Researcher: The target is bacteriophage N4 adsorption protein B from Planctomycetes bacterium K23_9.

Target sequence: MGSLPSSQHKQPPNLVAGQDKMRRCIYLVEAGHITADQAMHAIRHQLAMRRPIGQLAVEQNMMTMNEVFDVLSSQLDCDQPFGQLAIEMGHLTHEDLGLLILKQLDGVPSLEDILIQNGAVTAKIVMEAESRYEALPGMVRSREGAVQLD

Starting minibinder: PSIEEIKRRLREIYDFVAAGGGVSKKRLKTVLALAKQAYDKKPNPSRKYNNKILEALAKVRNPETSLKDKLRYLVIVADTLLKILDQ

Backbone model:
């Protein structure tokens, strides 16, 4: 329990980080280092490695197994994501879902690591591409003017 | 429902599908309900069993999983729970 409630609701950076990682993957495709198919395969691979929210919810004592069964039964009738449906059914809070998503992301390798592991690209190429990507306008908007257009 | 009733109803579904019957959303919900009933008879299995069950259920919730594969995963859940009951 501790100080979790006060410190945790200040921190969900997942949306920004997710958008940045997608831009990096698109940059690798546009630079010709990987194909669009290789990018999509890596994205699907990363998603498949994510631990399910229901499993994490039970581990963290935020949901019971019976509540997971109930949400899944309803989910067979609709296309709503598990976490959102659990909230609507009163089994999970928005705050708890946010914490579970952060824990879920903490447990998976980056898209770049998956691309290297799959042999689509080398670590050297990823490192060089990352340097060029960080030099793009708008990427260092919050940092400093080391970035140049070219 | 008794453990024997749960087993009987699951066998009927398995036999129907093995005989060429289709896998429907309604049939998946029936298997899921039977699995839940088995869980309710001896809740709180070990963490290892809970993790195995939850991993299979996550495959069922994946929209890319075919109805046939969803049934296969639900069978794994039900069989795991029935084995726990036999201990």
């Amino acid at each position: 329990m501790g100080s979790l409630p006060s410190s945790q609701h200040k921190q969900p950076p997942n949306l920004v980080a997710g958008q940045d990682k997608m831009r990096r993957c698109i940059y690798l495709v546009e630079a010709g280092h990987i194909t669009a198919d290789q990018a999509m395969h890596a994205i699907r691979h990363q998603l498949a490695m994510r631990r399910p929210i229901g499993q994490l919810a039970v581990e963290q004592n935020m949901m019971t197994m019976n509540e997971v069964f109930d949400v899944l039964s309803s989910q067979l009738d609709c296309d709503q994501p598990f976490g959102q449906l659990a909230i609507e059914m009163g089994h999970l809070t928005h705050e708890d879902l946010g914490l579970l998503i952060l824990k879920q992301l903490d447990g998976v390798p980056s898209l770049e690591d998956i691309l290297i592991q799959n042999g689509a690209v080398t670590a050297k190429i990823v490192m060089e591409a990352e340097s060029r990507y960080e030099a793009l306008p708008g990427m260092v908007r919050s940092r400093e003017g080391a970035v140049q257009l070219d | 429902p008794s453990i024997e009733e749960i087993k009987r109803r699951l066998r009927e579904i398995y036999d129907f599908v093995a005989a060429g019957g289709g896998v429907s959303k309604k049939r998946l919900k029936t298997v899921l309900a039977l699995a839940k009933q088995a869980y309710d008879k001896k809740p709180n299995p070990s963490r290892k069993y809970n993790n195995k069950i939850l991993e299979a259920l996550a495959k069922v919730r994946n929209p890319e999983t075919s109805l046939k594969d969803k049934l296969r995963y639900l069978v794994i859940v039900a069989d795991t729970l029935l084995k726990i009951l036999d201990q």

Modeller: All structures and effects on binding here are computed predictions, not measurements.

Researcher: What does Leu54Met do in the binder's third helix?

Modeller: Leu54 nestles among target Gln55, Val58, Met65 and Val68. The edit is expected to reduce affinity. The mutant cannot be placed reliably on the target, so its contacts are unknown; branched leucine may fill this hollow better than flexible methionine.

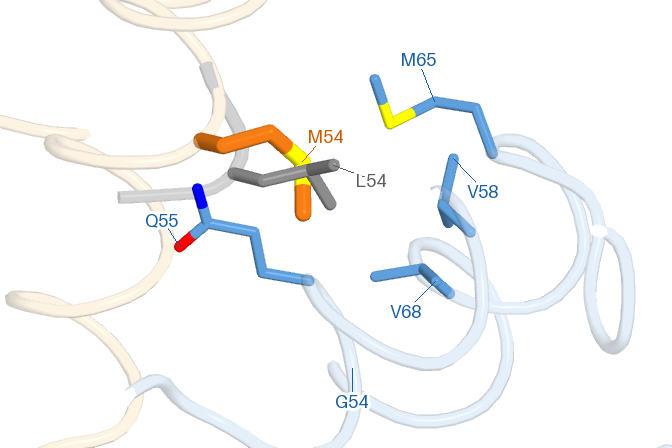
Leu54Met near target Gln55, Val58, Met65 and Val68, with the old side chain gray, the new one orange and target residues blue. Throughout, dashed lines are the polar contacts of just the one model drawn; the text counts only contacts that most of the models share.

Researcher: And Lys25Arg, in helix 2?

Modeller: Lys25 only grazes target Leu76. Predicted affinity stays about the same. Arginine hydrogen-bonds to that leucine's backbone and forms a salt bridge with target Asp79, but binder Lys36 loses contact with target Asn66, perhaps offsetting the gain.

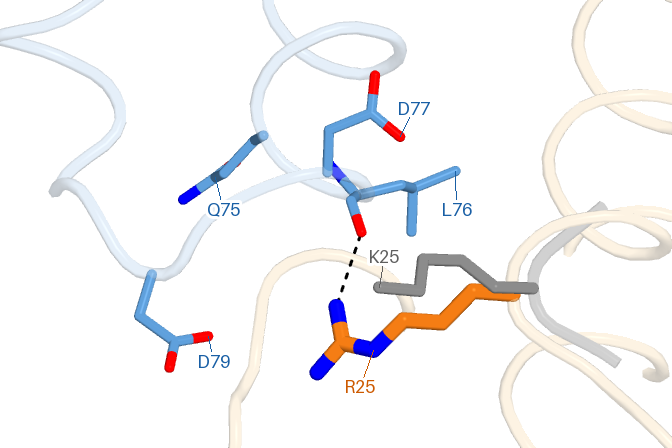
Lys25Arg with target Leu76, Asp77 and Asp79.

Researcher: What about Glu64Gln, in a binder loop?

Modeller: Glu64 has no lasting contact with the target, and the edit is expected to leave affinity essentially unchanged. Glutamine finds no partner either, suggesting that this charge matters little.

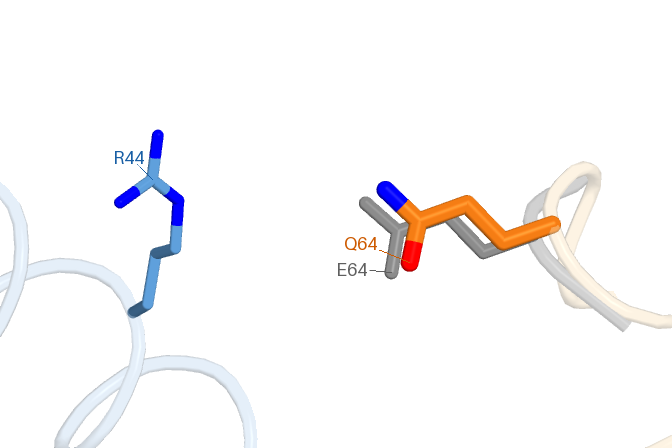
Glu64Gln with target Arg44.

Researcher: And an aromatic ring there, Glu64Tyr?

Modeller: Replacing the same unengaged glutamate again makes little difference to predicted affinity. Tyrosine also fails to settle against the target, so its extra surface apparently goes unused.

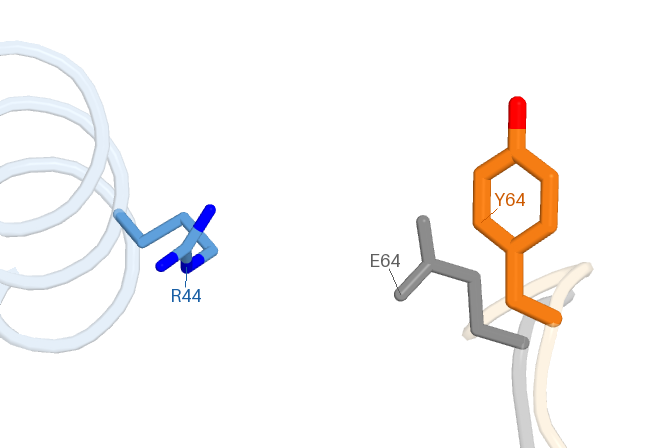
Glu64Tyr with target Arg44.

Researcher: How does Glu55Tyr fare in helix 3?

Modeller: Binder Glu55 brushes target Gln55. This edit is expected to reduce affinity. Tyrosine makes no consistent contact; glutamate may suit the neighboring amide better, though so faint a contact is a thin explanation.

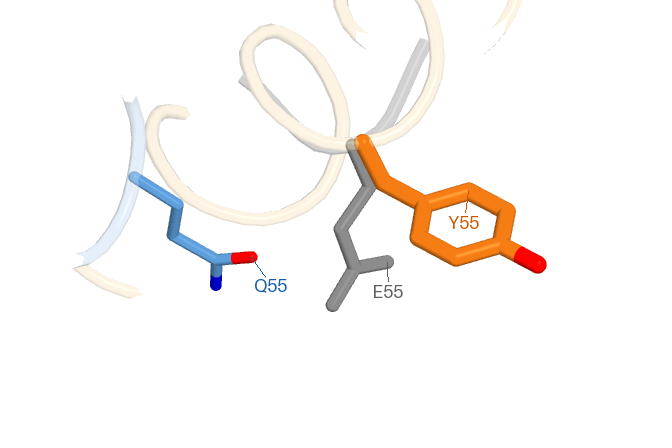
Glu55Tyr with target Gln55.

Researcher: What happens with Ile53Arg, on the same helix?

Modeller: Ile53 rests against target Met65. Arginine here is expected to reduce affinity sharply. No dependable binding arrangement emerges, plausibly because burying a charge against a nonpolar methionine is costly.

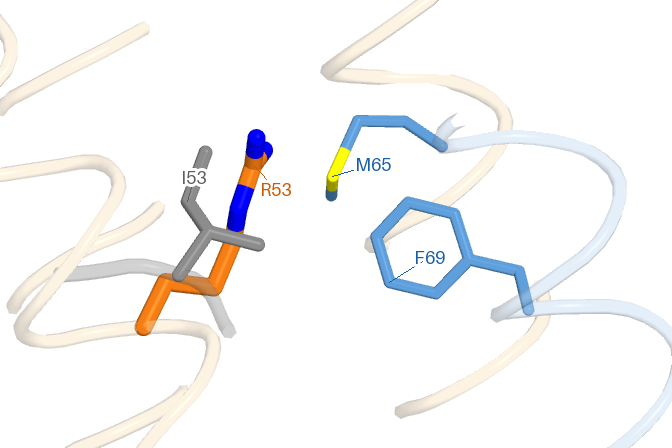
Ile53Arg with target Met65 and Phe69.

Researcher: And Ile53Leu?

Modeller: Starting from that same isoleucine against target Met65, predicted affinity holds about level. Leucine preserves the contact, which suggests that hydrophobic character matters more here than exact branching.

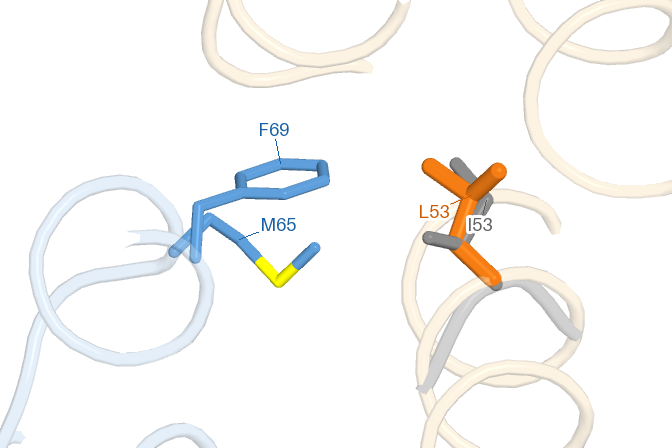
Ile53Leu with target Met65 and Phe69.

Researcher: What does Asn51Tyr do, also in helix 3?

Modeller: Asn51 hydrogen-bonds to target Gln55. The edit is expected to reduce affinity, and the mutant's position on the target is uncertain. The large, rigid ring may be hard to accommodate.

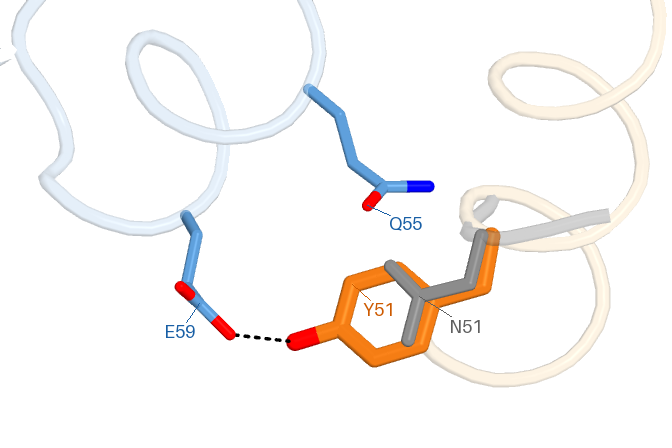
Asn51Tyr with target Gln55 and Glu59.

Researcher: How about Val77Trp, in helix 4?

Modeller: Binder Val77 touches target Phe69. Tryptophan is expected to reduce affinity. There is no trustworthy complex to inspect, but such a large side chain could crowd the space that the target's ring occupies.

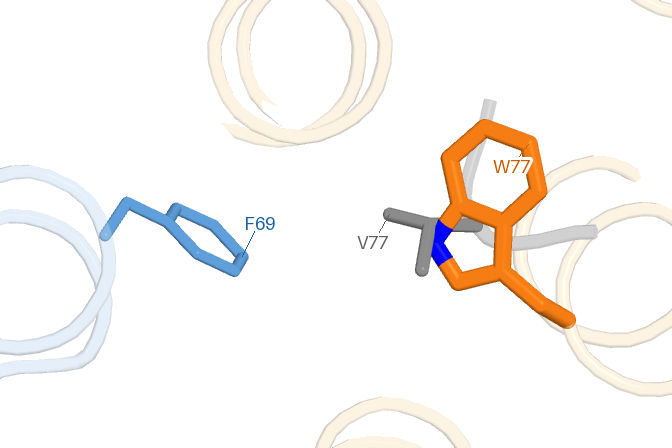
Val77Trp with target Phe69.

Researcher: And Tyr14Lys, in helix 1?

Modeller: Tyr14 has no stable target contact. The edit is expected to enhance affinity, and this mutant becomes the parent sequence. Lys14 does not engage the target either. Elsewhere, binder Lys25 gains a hydrogen bond to the target's Leu76 backbone and binder Ala35 meets target Phe69, while packing is lost between binder Lys29 and target Leu76 and Asp77, and between binder Leu32 and target Phe69. The effect seems indirect, and the contacts do not establish its cause.

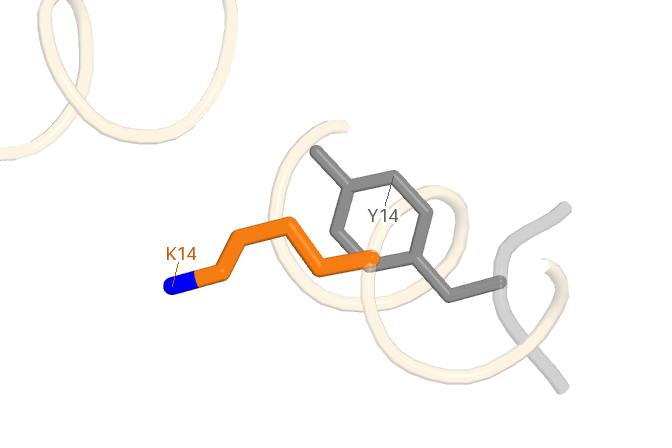
Tyr14Lys, with the old binder laid onto the new pose and no target residue close enough to draw.

Researcher: What does Arg61Phe do in helix 3?

Modeller: Arg61 lies against target Leu72 and Phe82. Phenylalanine is expected to enhance affinity, so it joins Lys14 in the parent sequence. The ring contacts target Leu72 and Leu76. Binder Lys25 and Lys29 now also lean on that Leu76, and binder Leu32 regains target Phe69. A nonpolar ring probably suits this leucine patch better than a charged group does.

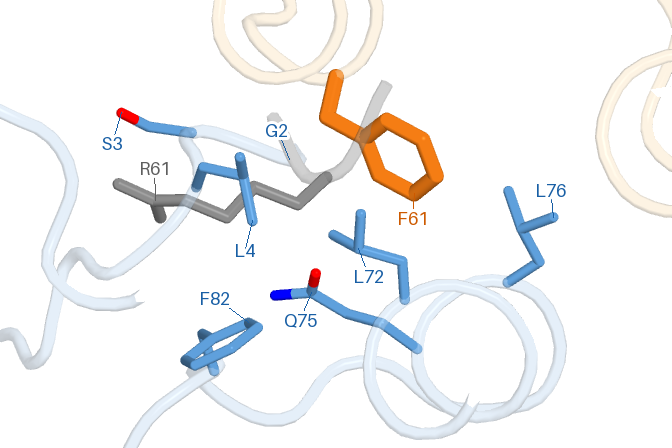
Arg61Phe with target Leu72, Gln75, Leu76 and Phe82.

Researcher: Back at binder position 51, what about Asn51Leu?

Modeller: In the parent sequence, Asn51 both touches and hydrogen-bonds to target Gln55. Little change in affinity is expected. Leucine keeps touching that glutamine without the hydrogen bond, and binder Glu55 loses the bond and packing it now has there. Those bonds seem dispensable, so tyrosine's earlier trouble may have been shape, although its parent sequence differed.

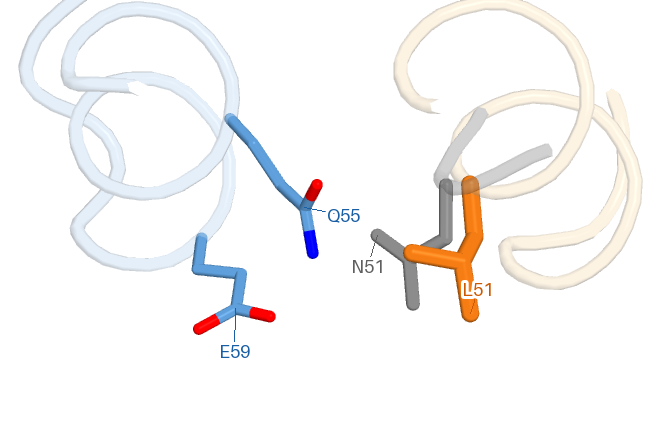
Asn51Leu with target Gln55 and Glu59.

Researcher: How does the loop edit Pro63Glu turn out?

Modeller: Binder Pro63 has no regular partner on the target, and predicted affinity hardly moves. Glutamate gains none, consistent with the tolerance at neighboring position 64.

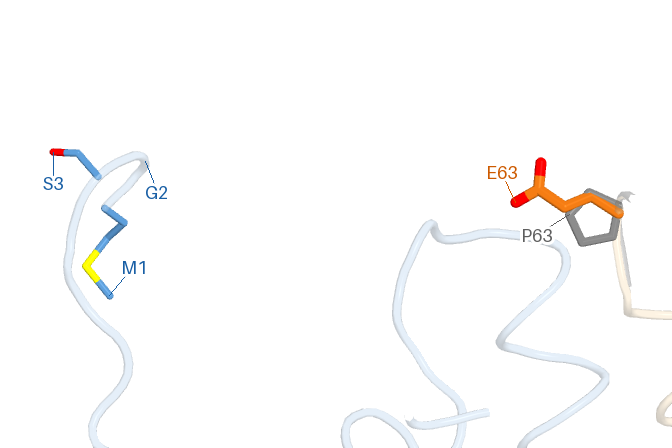
Pro63Glu with target Met1, Gly2 and Ser3.

Researcher: And Ala58Gly, in helix 3?

Modeller: Ala58 sits against target Pro52. The mutant is expected to bind about as well as the parent sequence. Glycine only skims the proline, binder Lys36 slips off target Asn66, and binder Asn51 loses its hydrogen bond to target Gln55. These interactions apparently contribute little.

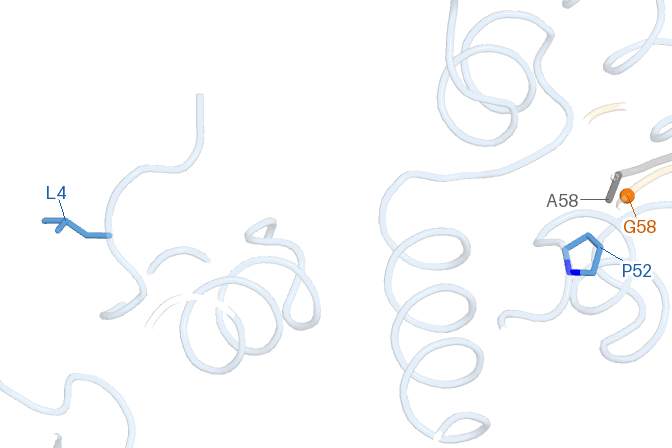
Ala58Gly with target Leu4 and Pro52.

Researcher: What about Lys25Trp, in helix 2?

Modeller: Lys25 now lies along target Leu76 and hydrogen-bonds to its backbone. Affinity is expected to remain similar. Tryptophan keeps both interactions and adds a hydrogen bond to target Asp77; binder Lys29 also bonds to target Ser73, and binder Phe61 reaches target Gln75. As with arginine here, extra polar contacts may merely replace bonds to water.

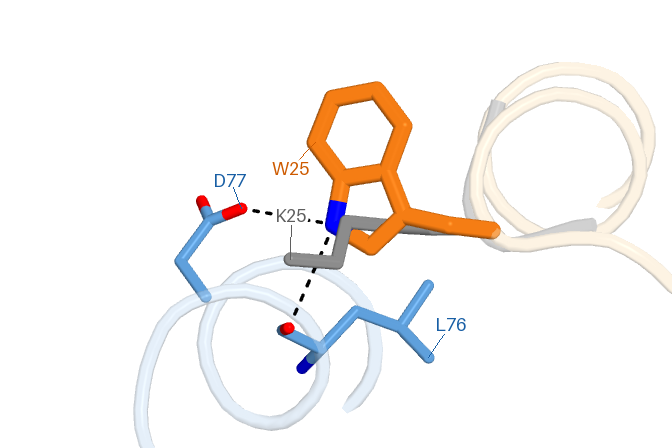
Lys25Trp with target Leu76 and Asp77.

Researcher: What follows from Asn50Leu, in helix 3?

Modeller: Asn50 contacts target Met65. The edit is expected to reduce affinity. Leucine reaches both target Val58 and Met65, but the binder shifts. Its Tyr39 gains target Asn66, and its Phe61 gains target Pro52 and Gly54. Meanwhile, binder Ile53 leaves target Met65, binder Lys36 loses packing against target Asp70, and binder Asn51 loses its bond to target Gln55. The local gain may come at the expense of the overall fit.

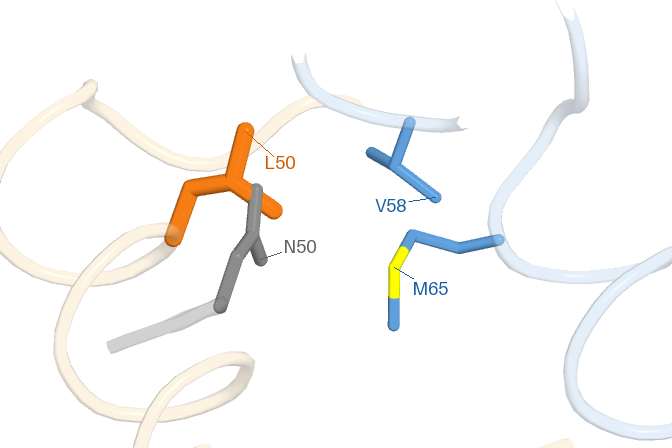
Asn50Leu with target Val58 and Met65.

Researcher: And Arg47Ile, earlier in that helix?

Modeller: Arg47 makes no persistent target contact. Predicted affinity is largely unaffected. Isoleucine just reaches target Glu59, probably too lightly to matter.

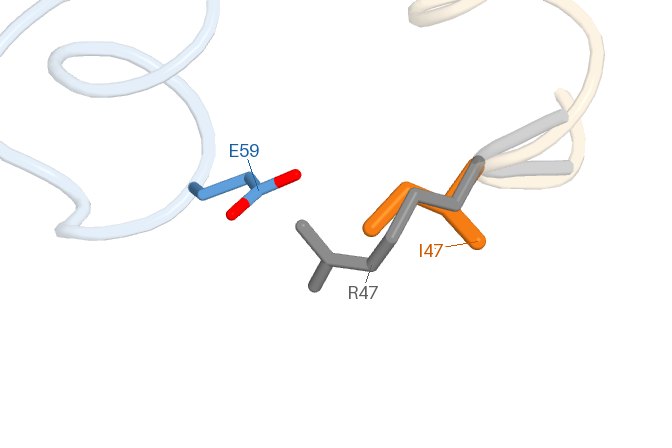
Arg47Ile with target Glu59.

Researcher: How does Leu32Met fare in helix 2?

Modeller: Leu32 fits against target Phe69, Leu72 and Ser73. No appreciable change in affinity is expected. Methionine touches the same residues, so this site seems to accept either nonpolar shape.

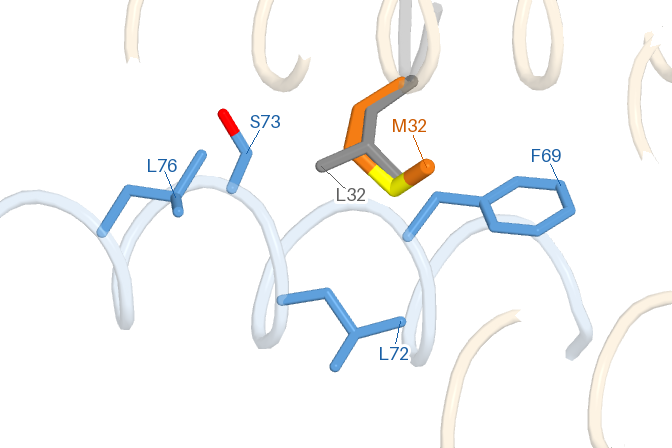
Leu32Met with target Phe69, Leu72, Ser73 and Leu76.

Researcher: Which design comes out best overall?

Modeller: Tyr14Lys/Arg61Phe, a combination expected to enhance affinity greatly over the start, with a confidently modelled interface.

Its sequence: PSIEEIKRRLREIKDFVAAGGGVSKKRLKTVLALAKQAYDKKPNPSRKYNNKILEALAKVFNPETSLKDKLRYLVIVADTLLKILDQ

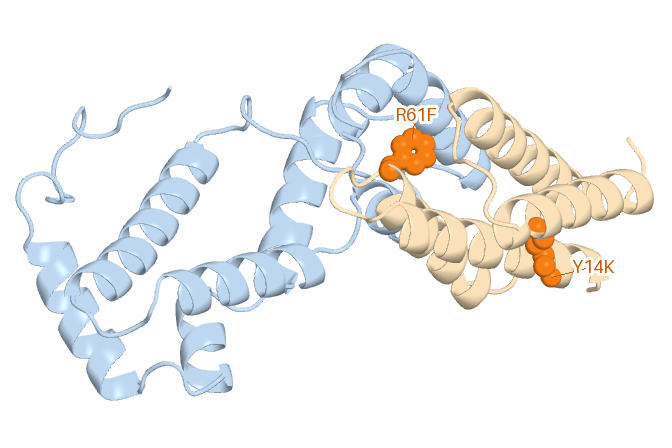
The whole final complex, with the target pale blue, the binder pale orange and the Tyr14Lys/Arg61Phe side chains as orange spheres.

Researcher: What does this target want from a binder?

Modeller: The predictions favor nonpolar coverage of the target's helical face at Met65, Phe69, Leu72 and Leu76. The binder supplies it through Leu28, Leu32, Ala35, Tyr39, Ile53, Leu54, Leu57 and Phe61. Position 61 prefers phenylalanine to arginine, and 54 prefers leucine to methionine, while 53 also accepts leucine and 32 methionine.

Around that core, binder Lys29 and Lys36 form salt bridges with target Asp77 and Asp70, respectively, and binder Asp40 hydrogen-bonds to target Asn66, though no edit tests these directly. Lysine is also favored over tyrosine at binder position 14, for unclear reasons. Extra polar contacts from position 25 and loop edits at 63 and 64 bring no predicted gain.

On the binder, the predictions argue against arginine at 53, tyrosine at 51 or 55, tryptophan at 77 and leucine at 50. They favor hydrophobic side chains that fit the existing interface without crowding or shifting it.